# Redesigning a Minibinder Against a NIPSNAP Family Protein

## The target and its site

The target was a NIPSNAP family protein from Gammaproteobacteria; the sequence shown may be only one domain of it.

Target sequence: MIYEVRRYETMPGMMPALHELMANVAMPVFEKVGMRVVGAWEPLVGDYSNVLTYVLAWESMNERAEKWDIFFSHSDWKMGRREAVKKLGKPMVSREFHFFLNPTSYSPLQ

The binder was a minibinder of 63 residues.

Starting binder sequence: MKFKESDFILRASDFLNKTAVYTDKDGNRYLLPFKVDEDGGPYYDEDVKPVFITEPPKYLQPN

Predicted starting complex, target first:
Amino acid sequence: MIYEVRRYETMPGMMPALHELMANVAMPVFEKVGMRVVGAWEPLVGDYSNVLTYVLAWESMNERAEKWDIFFSHSDWKMGRREAVKKLGKPMVSREFHFFLNPTSYSPLQ
Amino acid sequence: MKFKESDFILRASDFLNKTAVYTDKDGNRYLLPFKVDEDGGPYYDEDVKPVFITEPPKYLQPN
Repeated sequence: MIYEVRRYETMPGMMPALHELMANVAMPVFEKVGMRVVGAWEPLVGDYSNVLTYVLAWESMNERAEKWDIFFSHSDWKMGRREAVKKLGKPMVSREFHFFLNPTSYSPLQ
Repeated sequence: MKFKESDFILRASDFLNKTAVYTDKDGNRYLLPFKVDEDGGPYYDEDVKPVFITEPPKYLQPN
């Protein structure tokens, strides 16, 4: 599998709002579209507190491209994101980063 | 060249500086300015010109 790591740095105080958007909107849409979520984490101990990290698994970069297009076009996502922005009146995310990984031969996830 | 987002992979976005880094299928990196719509979504002007870069600016590197 190809693993896509997504790191979202939030504006100050916006982690609860991002968690709500993820849990109530994004994760249900991932399931409906058939996107494989490996996990989603917030910091326990570390230098950064305003970071959401989650990982998706893909069979190919083509599957990734196709499924993200479906996700961003999905009415549940578009409506849910719009409502979140309207409620806050300001952005949740300051920076985002996307990394793509191949498993090593010794990884329990292949 | 003409930027068609589907031909590239988004690697990083900074919403304060409104710049993003993309890679093409050959691993070349490009810096692009973006605008933000009413819903907070990034979008690009039709005539946006990607700037080839060898590495991202510091503000687009993880802390």

The structures were computer models, and the binding outcomes were likewise estimated from predicted interface scores; nothing here has been measured.

The site centered on a target strand, Ser94 to Phe100, with Val93 just before it. Helical residues Met61, Lys78, Arg81, Arg82 and Val85 flanked it, as did Asp47 and Tyr48 in a loop. It therefore mixed aromatic surface with charged groups, notably Arg95, Glu96 and the helix arginines.

The binder's first strand ran antiparallel to the target strand. Arg11, Ser13 and Phe15 of the binder paired backbone to backbone with the target's His98, Glu96 and Ser94. Binder Asp39 reached Arg81 and Arg82, while the binder's C-terminal tail, from Tyr59 to Asn63, lay near Tyr48, Arg95, Phe97 and Phe99.

Each design below changed the incumbent, the best design so far, and was compared with it.

## L16Q

This substitution ranked level with the incumbent, which was kept. Leu16, in the loop after the binder's first strand, had rested against the target's Met11. Gln16 gave up that contact and only grazed Ser94. Losing one nonpolar contact at the interface's edge probably cost little.

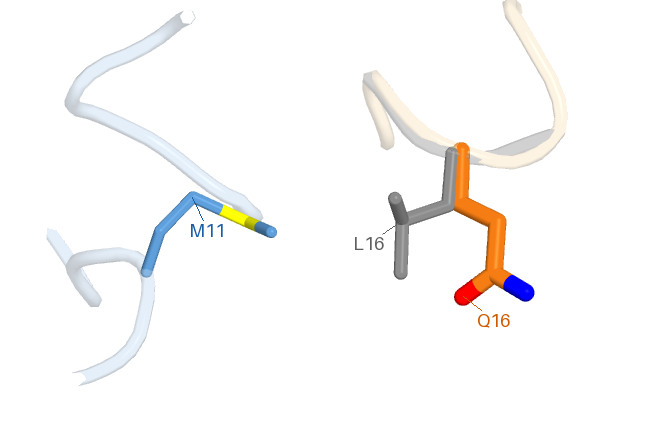
L16Q beside the target's Met11, with the old side chain in gray, the new one in orange and the target residue in blue. The close-ups each come from a single predicted structure, whose polar contacts are dashed; a bond that most other predictions lack is treated as absent in the text.

## S13R

The calculation showed no real preference between this design and the incumbent, so the incumbent stayed. Ser13 sat mid-strand, its backbone paired with the target's Glu96. Arg13 kept that pairing and added a salt bridge to Glu96, as opposite charges allow. Meanwhile, the backbone hydrogen bonds from the binder's Tyr59 and Gln61 to Arg95 disappeared, which may have offset the gain.

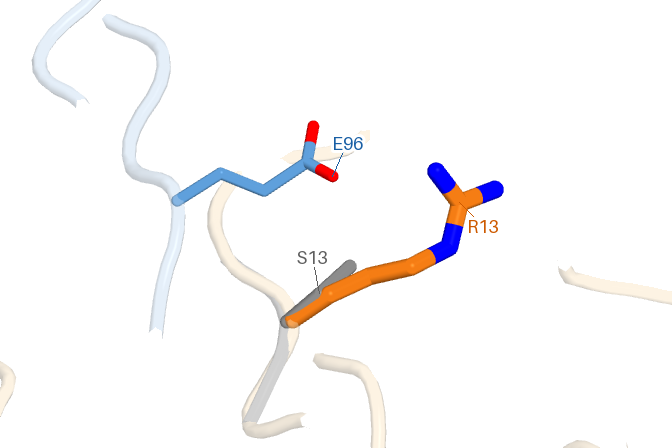
S13R facing the target's Glu96.

## L16F

Phe16 was about as likely to bind as Leu16, by the model, and the incumbent was retained. As with glutamine, contact with the target's Met11 was lost and only a slight touch on Ser94 remained. Added aromatic bulk apparently found little to rest against here.

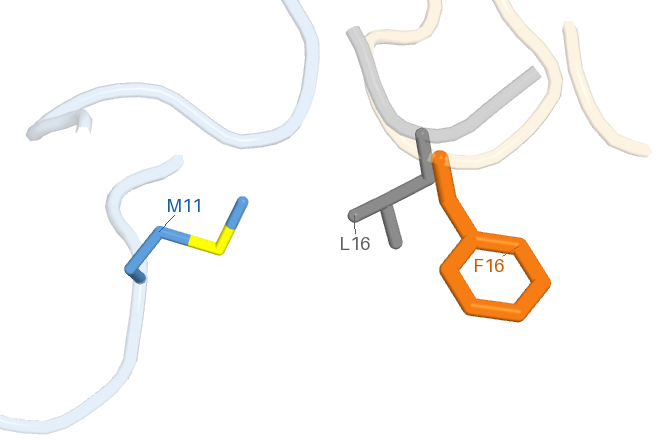
L16F beside the target's Met11.

## G40K

This design was far less likely to bind, by the model, and was dropped. Gly40, on the binder's fifth strand, had lain at the margin of the target's Arg81 and Val85. With Lys40 the model gave no trustworthy placement, so there were no new contacts to read. A long, positive side chain near Arg81 may have brought both crowding and charge repulsion.

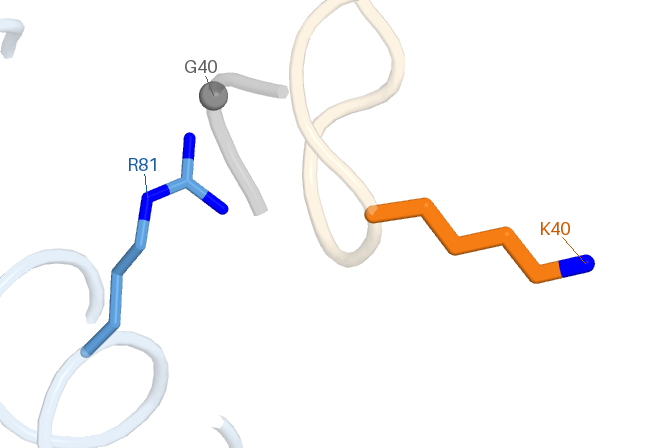
G40K near the target's Arg81, with the variant laid onto the earlier design's pose.

## D14I

The calculation strongly disfavored this substitution, and the incumbent remained. Asp14, near the end of the binder's first strand, had lain against the target's Arg95. Ile14 left the model without a reliable pose. One likely reason is that isoleucine removed a negative charge beside a positive one.

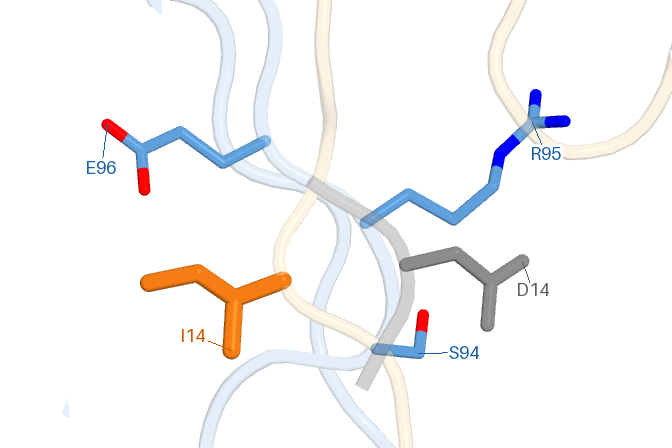
D14I near the target's Ser94, Arg95 and Glu96.

## Y59W

Trp59 was disfavored by the calculation, by a plain margin, and was not carried forward. Tyr59, in the binder's tail, had made a backbone hydrogen bond to the target's Arg95. Trp59 instead lay against Arg95 and Phe97, while its own backbone bond and that of Gln61 were lost. The larger aromatic ring may have disturbed the tail, but S13R had lost the same two bonds without falling behind, so the contacts do not fully explain the result.

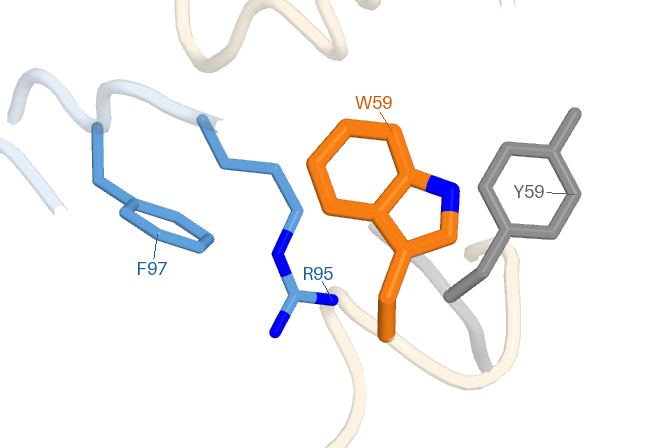
Y59W near the target's Arg95 and Phe97.

## S13R + D39L

Together these substitutions left the predicted ranking essentially unchanged, and the incumbent stood. Arg13 again formed a salt bridge with the target's Glu96. Asp39, in a binder loop, had formed a salt bridge with Arg82 and a backbone hydrogen bond to Arg81; Leu39 kept only nonpolar contact with Arg82. Backbone bonds from Leu10, Tyr59 and Gln61 also vanished. Gains and losses may have balanced, but the pair cannot be separated here.

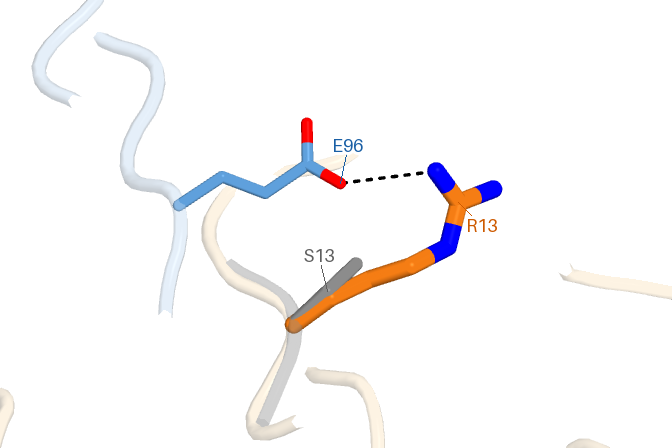
S13R, made together with D39L, facing the target's Glu96.

## S13L

This design was more likely to bind, by the model, and became the new incumbent. Leu13 kept the backbone pairing with the target's Glu96 and still lay against it, while the binder's Pro62 gained contact with Arg7. Leucine offers more nonpolar surface than serine without arginine's charge, which may have helped, though the listed contacts changed too little to settle the matter.

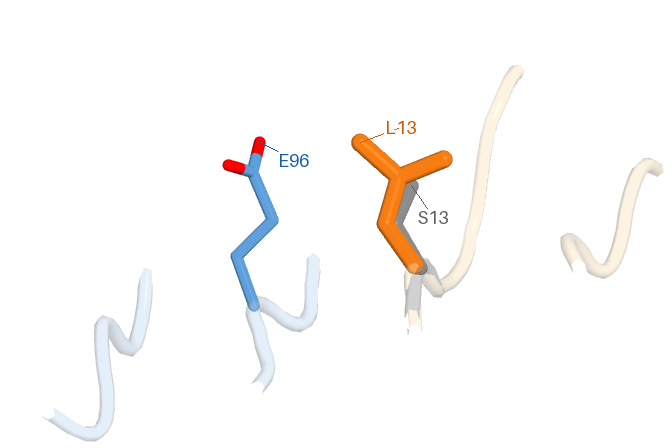
S13L facing the target's Glu96.

## A12S + F15L

The pair was far less likely to bind, by the model, so the incumbent carried on. Ser12 still touched the target's Phe97, as Ala12 had. Leu15 kept its backbone pairing with Ser94 and its contact with Val93, but lost Phe15's contact with Glu96. Asp39's backbone bond to Arg81 also went. Placing a polar hydroxyl against Phe97 may have hurt, but neither substitution was isolated.

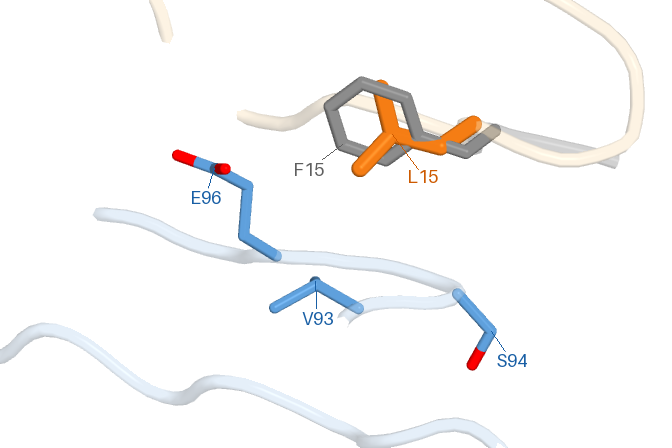
F15L, made together with A12S, near the target's Val93, Ser94 and Glu96.

## I9Q

Gln9 was strongly disfavored by the calculation, and the incumbent was unchanged. Ile9, on the binder's first strand, had lain against the target's Met61 and Phe100. Gln9 kept Phe100 but lost Met61, and backbone hydrogen bonds from Leu10, Tyr59 and Gln61 disappeared too. A polar amide was probably a poor match for this nonpolar pocket.

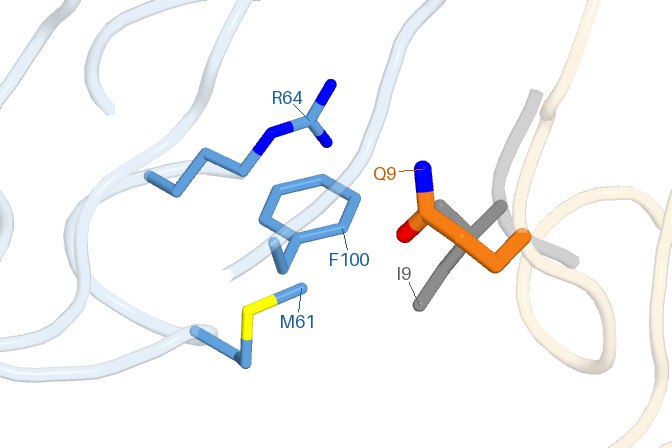
I9Q near the target's Met61, Arg64 and Phe100.

## F15Y

With this substitution the predicted ranking barely moved, and the incumbent was kept. Tyr15 preserved all of Phe15's contacts with the target's Val93, Ser94 and Glu96, including the backbone pairing, and added a hydrogen bond to Glu96. The binder's Asn63, however, lost its hydrogen bond to Arg95. One polar contact may simply have replaced another.

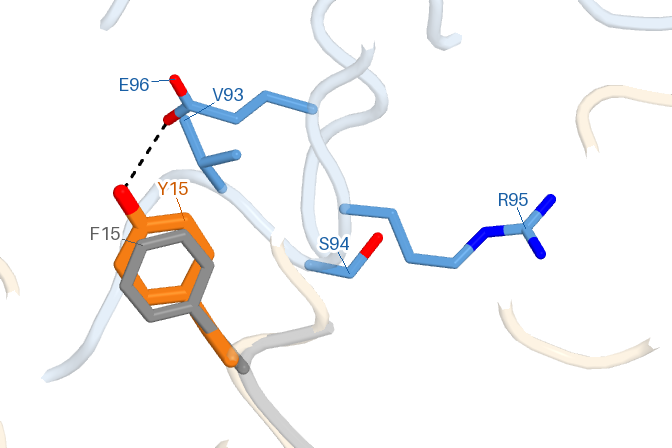
F15Y near the target's Val93, Ser94, Arg95 and Glu96.

## N63D

Asp63 performed about as well as Asn63 in the calculation, so nothing was carried forward. At the binder's C-terminus, Asn63 had hydrogen-bonded to the target's Arg95. Asp63 formed a salt bridge there instead, but its negative charge also lay close to Glu9. Attraction to one residue and repulsion from the other may have largely canceled.

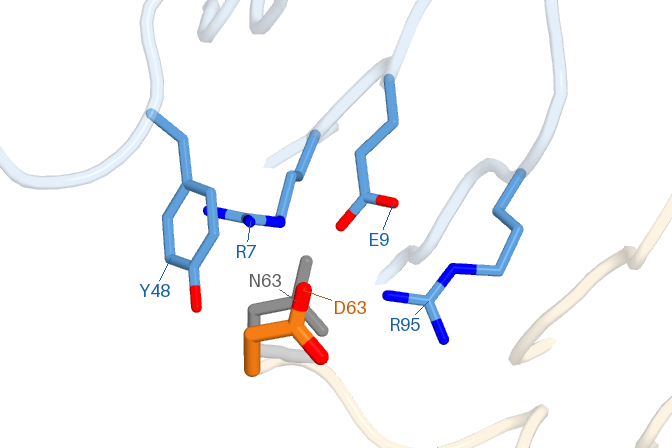
N63D near the target's Arg7, Glu9, Tyr48 and Arg95.

## F15M

This design, too, was neither favored nor disfavored, and the incumbent held. Met15 kept the backbone pairing with the target's Ser94 but lost Phe15's contacts with Val93 and Glu96. The retained pairing may explain why losing the aromatic ring was tolerated.

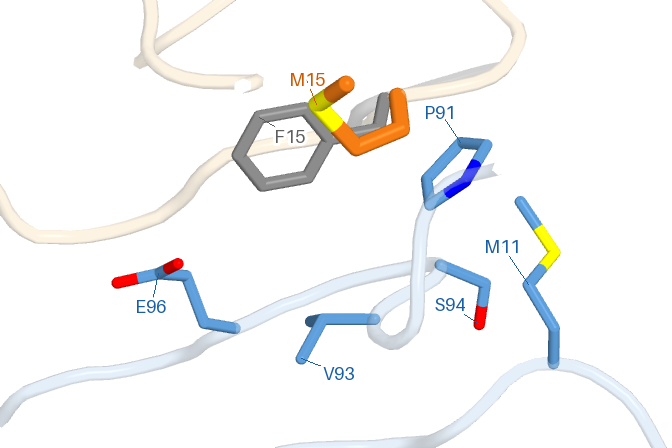
F15M near the target's Met11, Pro91, Val93, Ser94 and Glu96.

## R11F + D39N

The combination was far less likely to bind, by the model, and the incumbent remained. Arg11's side chain had hydrogen-bonded to the backbone of the target's His98; Phe11 lost that bond, kept the backbone pairing and touched Phe97. Asn39 exchanged Asp39's salt bridge with Arg82 for a hydrogen bond. Both changes removed a charged side chain, a possible cause, but the drop cannot be assigned to either one.

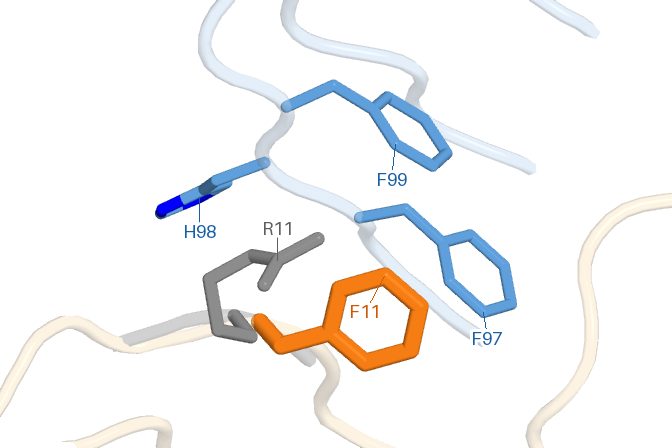
R11F, made together with D39N, near the target's Phe97, His98 and Phe99.

## F15Y + D39L

This pair was favored by the calculation and became the new incumbent. Tyr15 again added a hydrogen bond to the target's Glu96. Leu39 gave up the salt bridge with Arg82 but lay against Lys78 and Arg82 and kept its backbone bond to Arg81. Since F15Y alone had ranked level, Leu39 seems to have mattered in this setting, perhaps through nonpolar contact with the long helix side chains. It had not been tried alone.

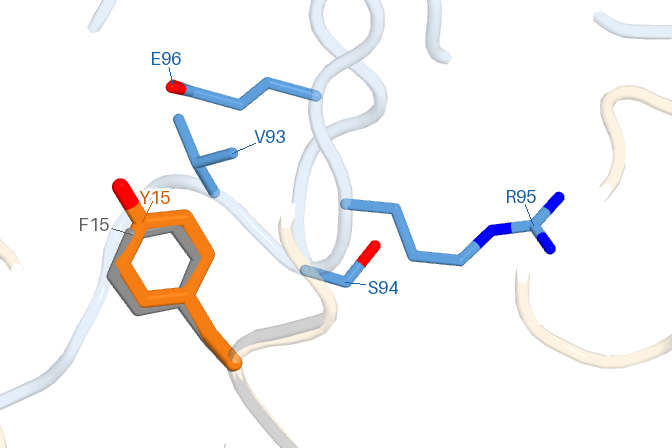
F15Y, made together with D39L, near the target's Val93, Ser94, Arg95 and Glu96.

## Y59R

Arg59 was more likely to bind, by the model, than Tyr59, and this design became the incumbent. It kept the backbone hydrogen bond to the target's Arg95 and added a side-chain hydrogen bond to Ser94. Asn63 regained its bond to Arg95, although Asp14 lost contact there. The new polar contacts may have outweighed the cost of placing Arg59 near another positive charge.

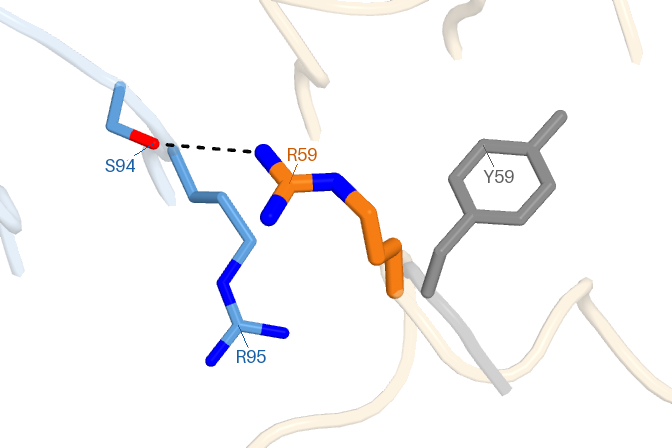
Y59R near the target's Ser94 and Arg95.

## R11H + L39F

This pair was strongly disfavored by the calculation, leaving the incumbent in place. His11 kept both hydrogen bonds to the target's His98 and touched Phe99; Phe39 kept all of Leu39's contacts. Arg59, however, lost its bonds to Ser94 and Arg95. That loss may have contributed, but the contacts do not show which substitution caused it.

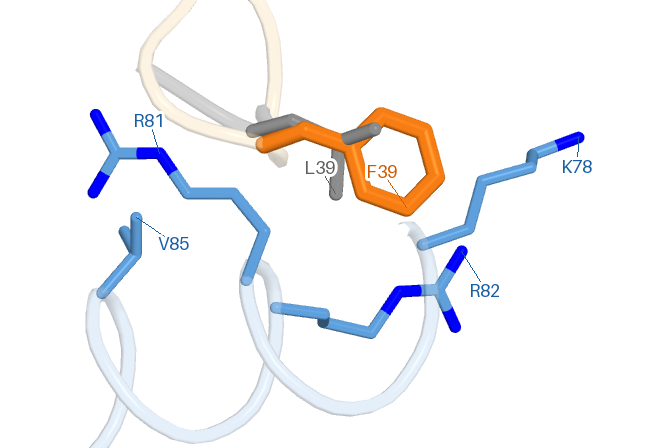
L39F, made together with R11H, near the target's Lys78, Arg81, Arg82 and Val85.

## The final design

The best design was the Y59R incumbent, which carried S13L, F15Y, D39L and Y59R. It was far more likely to bind than the starting design, by the model.

Final binder sequence: MKFKESDFILRALDYLNKTAVYTDKDGNRYLLPFKVDELGGPYYDEDVKPVFITEPPKRLQPN

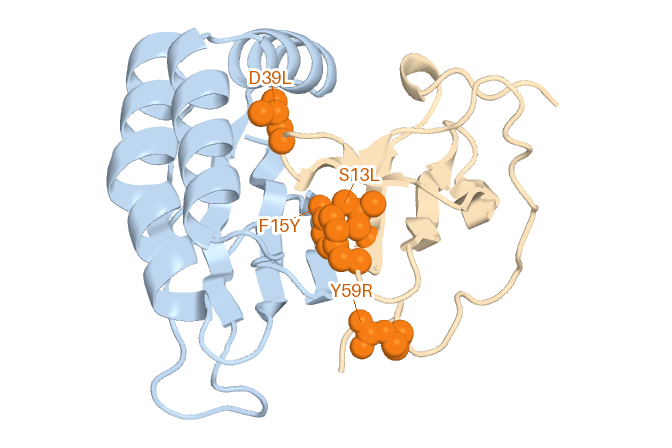
The whole final complex, with the target in pale blue, the binder in pale orange and the side chains that differ from the start shown as orange spheres.

## What this target wants from a binder

The predictions favored a binder strand paired along the target's Ser94 to Phe100. Position 9 wanted a nonpolar side chain against Met61 and Phe100; glutamine fared badly. At position 13, leucine was favored, while arginine brought no gain despite its salt bridge to Glu96. Position 15 tolerated phenylalanine, tyrosine or methionine, all of which kept the backbone pairing with Ser94.

Arginine at position 11 and alanine at position 12 are best left alone, with some doubt, because their replacements were tested only in losing pairs. Aspartate suited position 14, near Arg95, and isoleucine did not.

Near the helix, glycine at position 40 was preferred to lysine. Leucine at position 39 looked favorable beside Lys78 and Arg82, but only in the company of F15Y; with S13R it brought no gain. In the tail, arginine at position 59 was favored and tryptophan disfavored, while position 63 accepted asparagine or aspartate near Arg95. Position 16 mattered little.

The broader lesson is to protect the strand pairing, keep nonpolar side chains against the nonpolar surface, and avoid adding positive charge beside the helix arginines. A new salt bridge or hydrogen bond did not by itself predict a better design.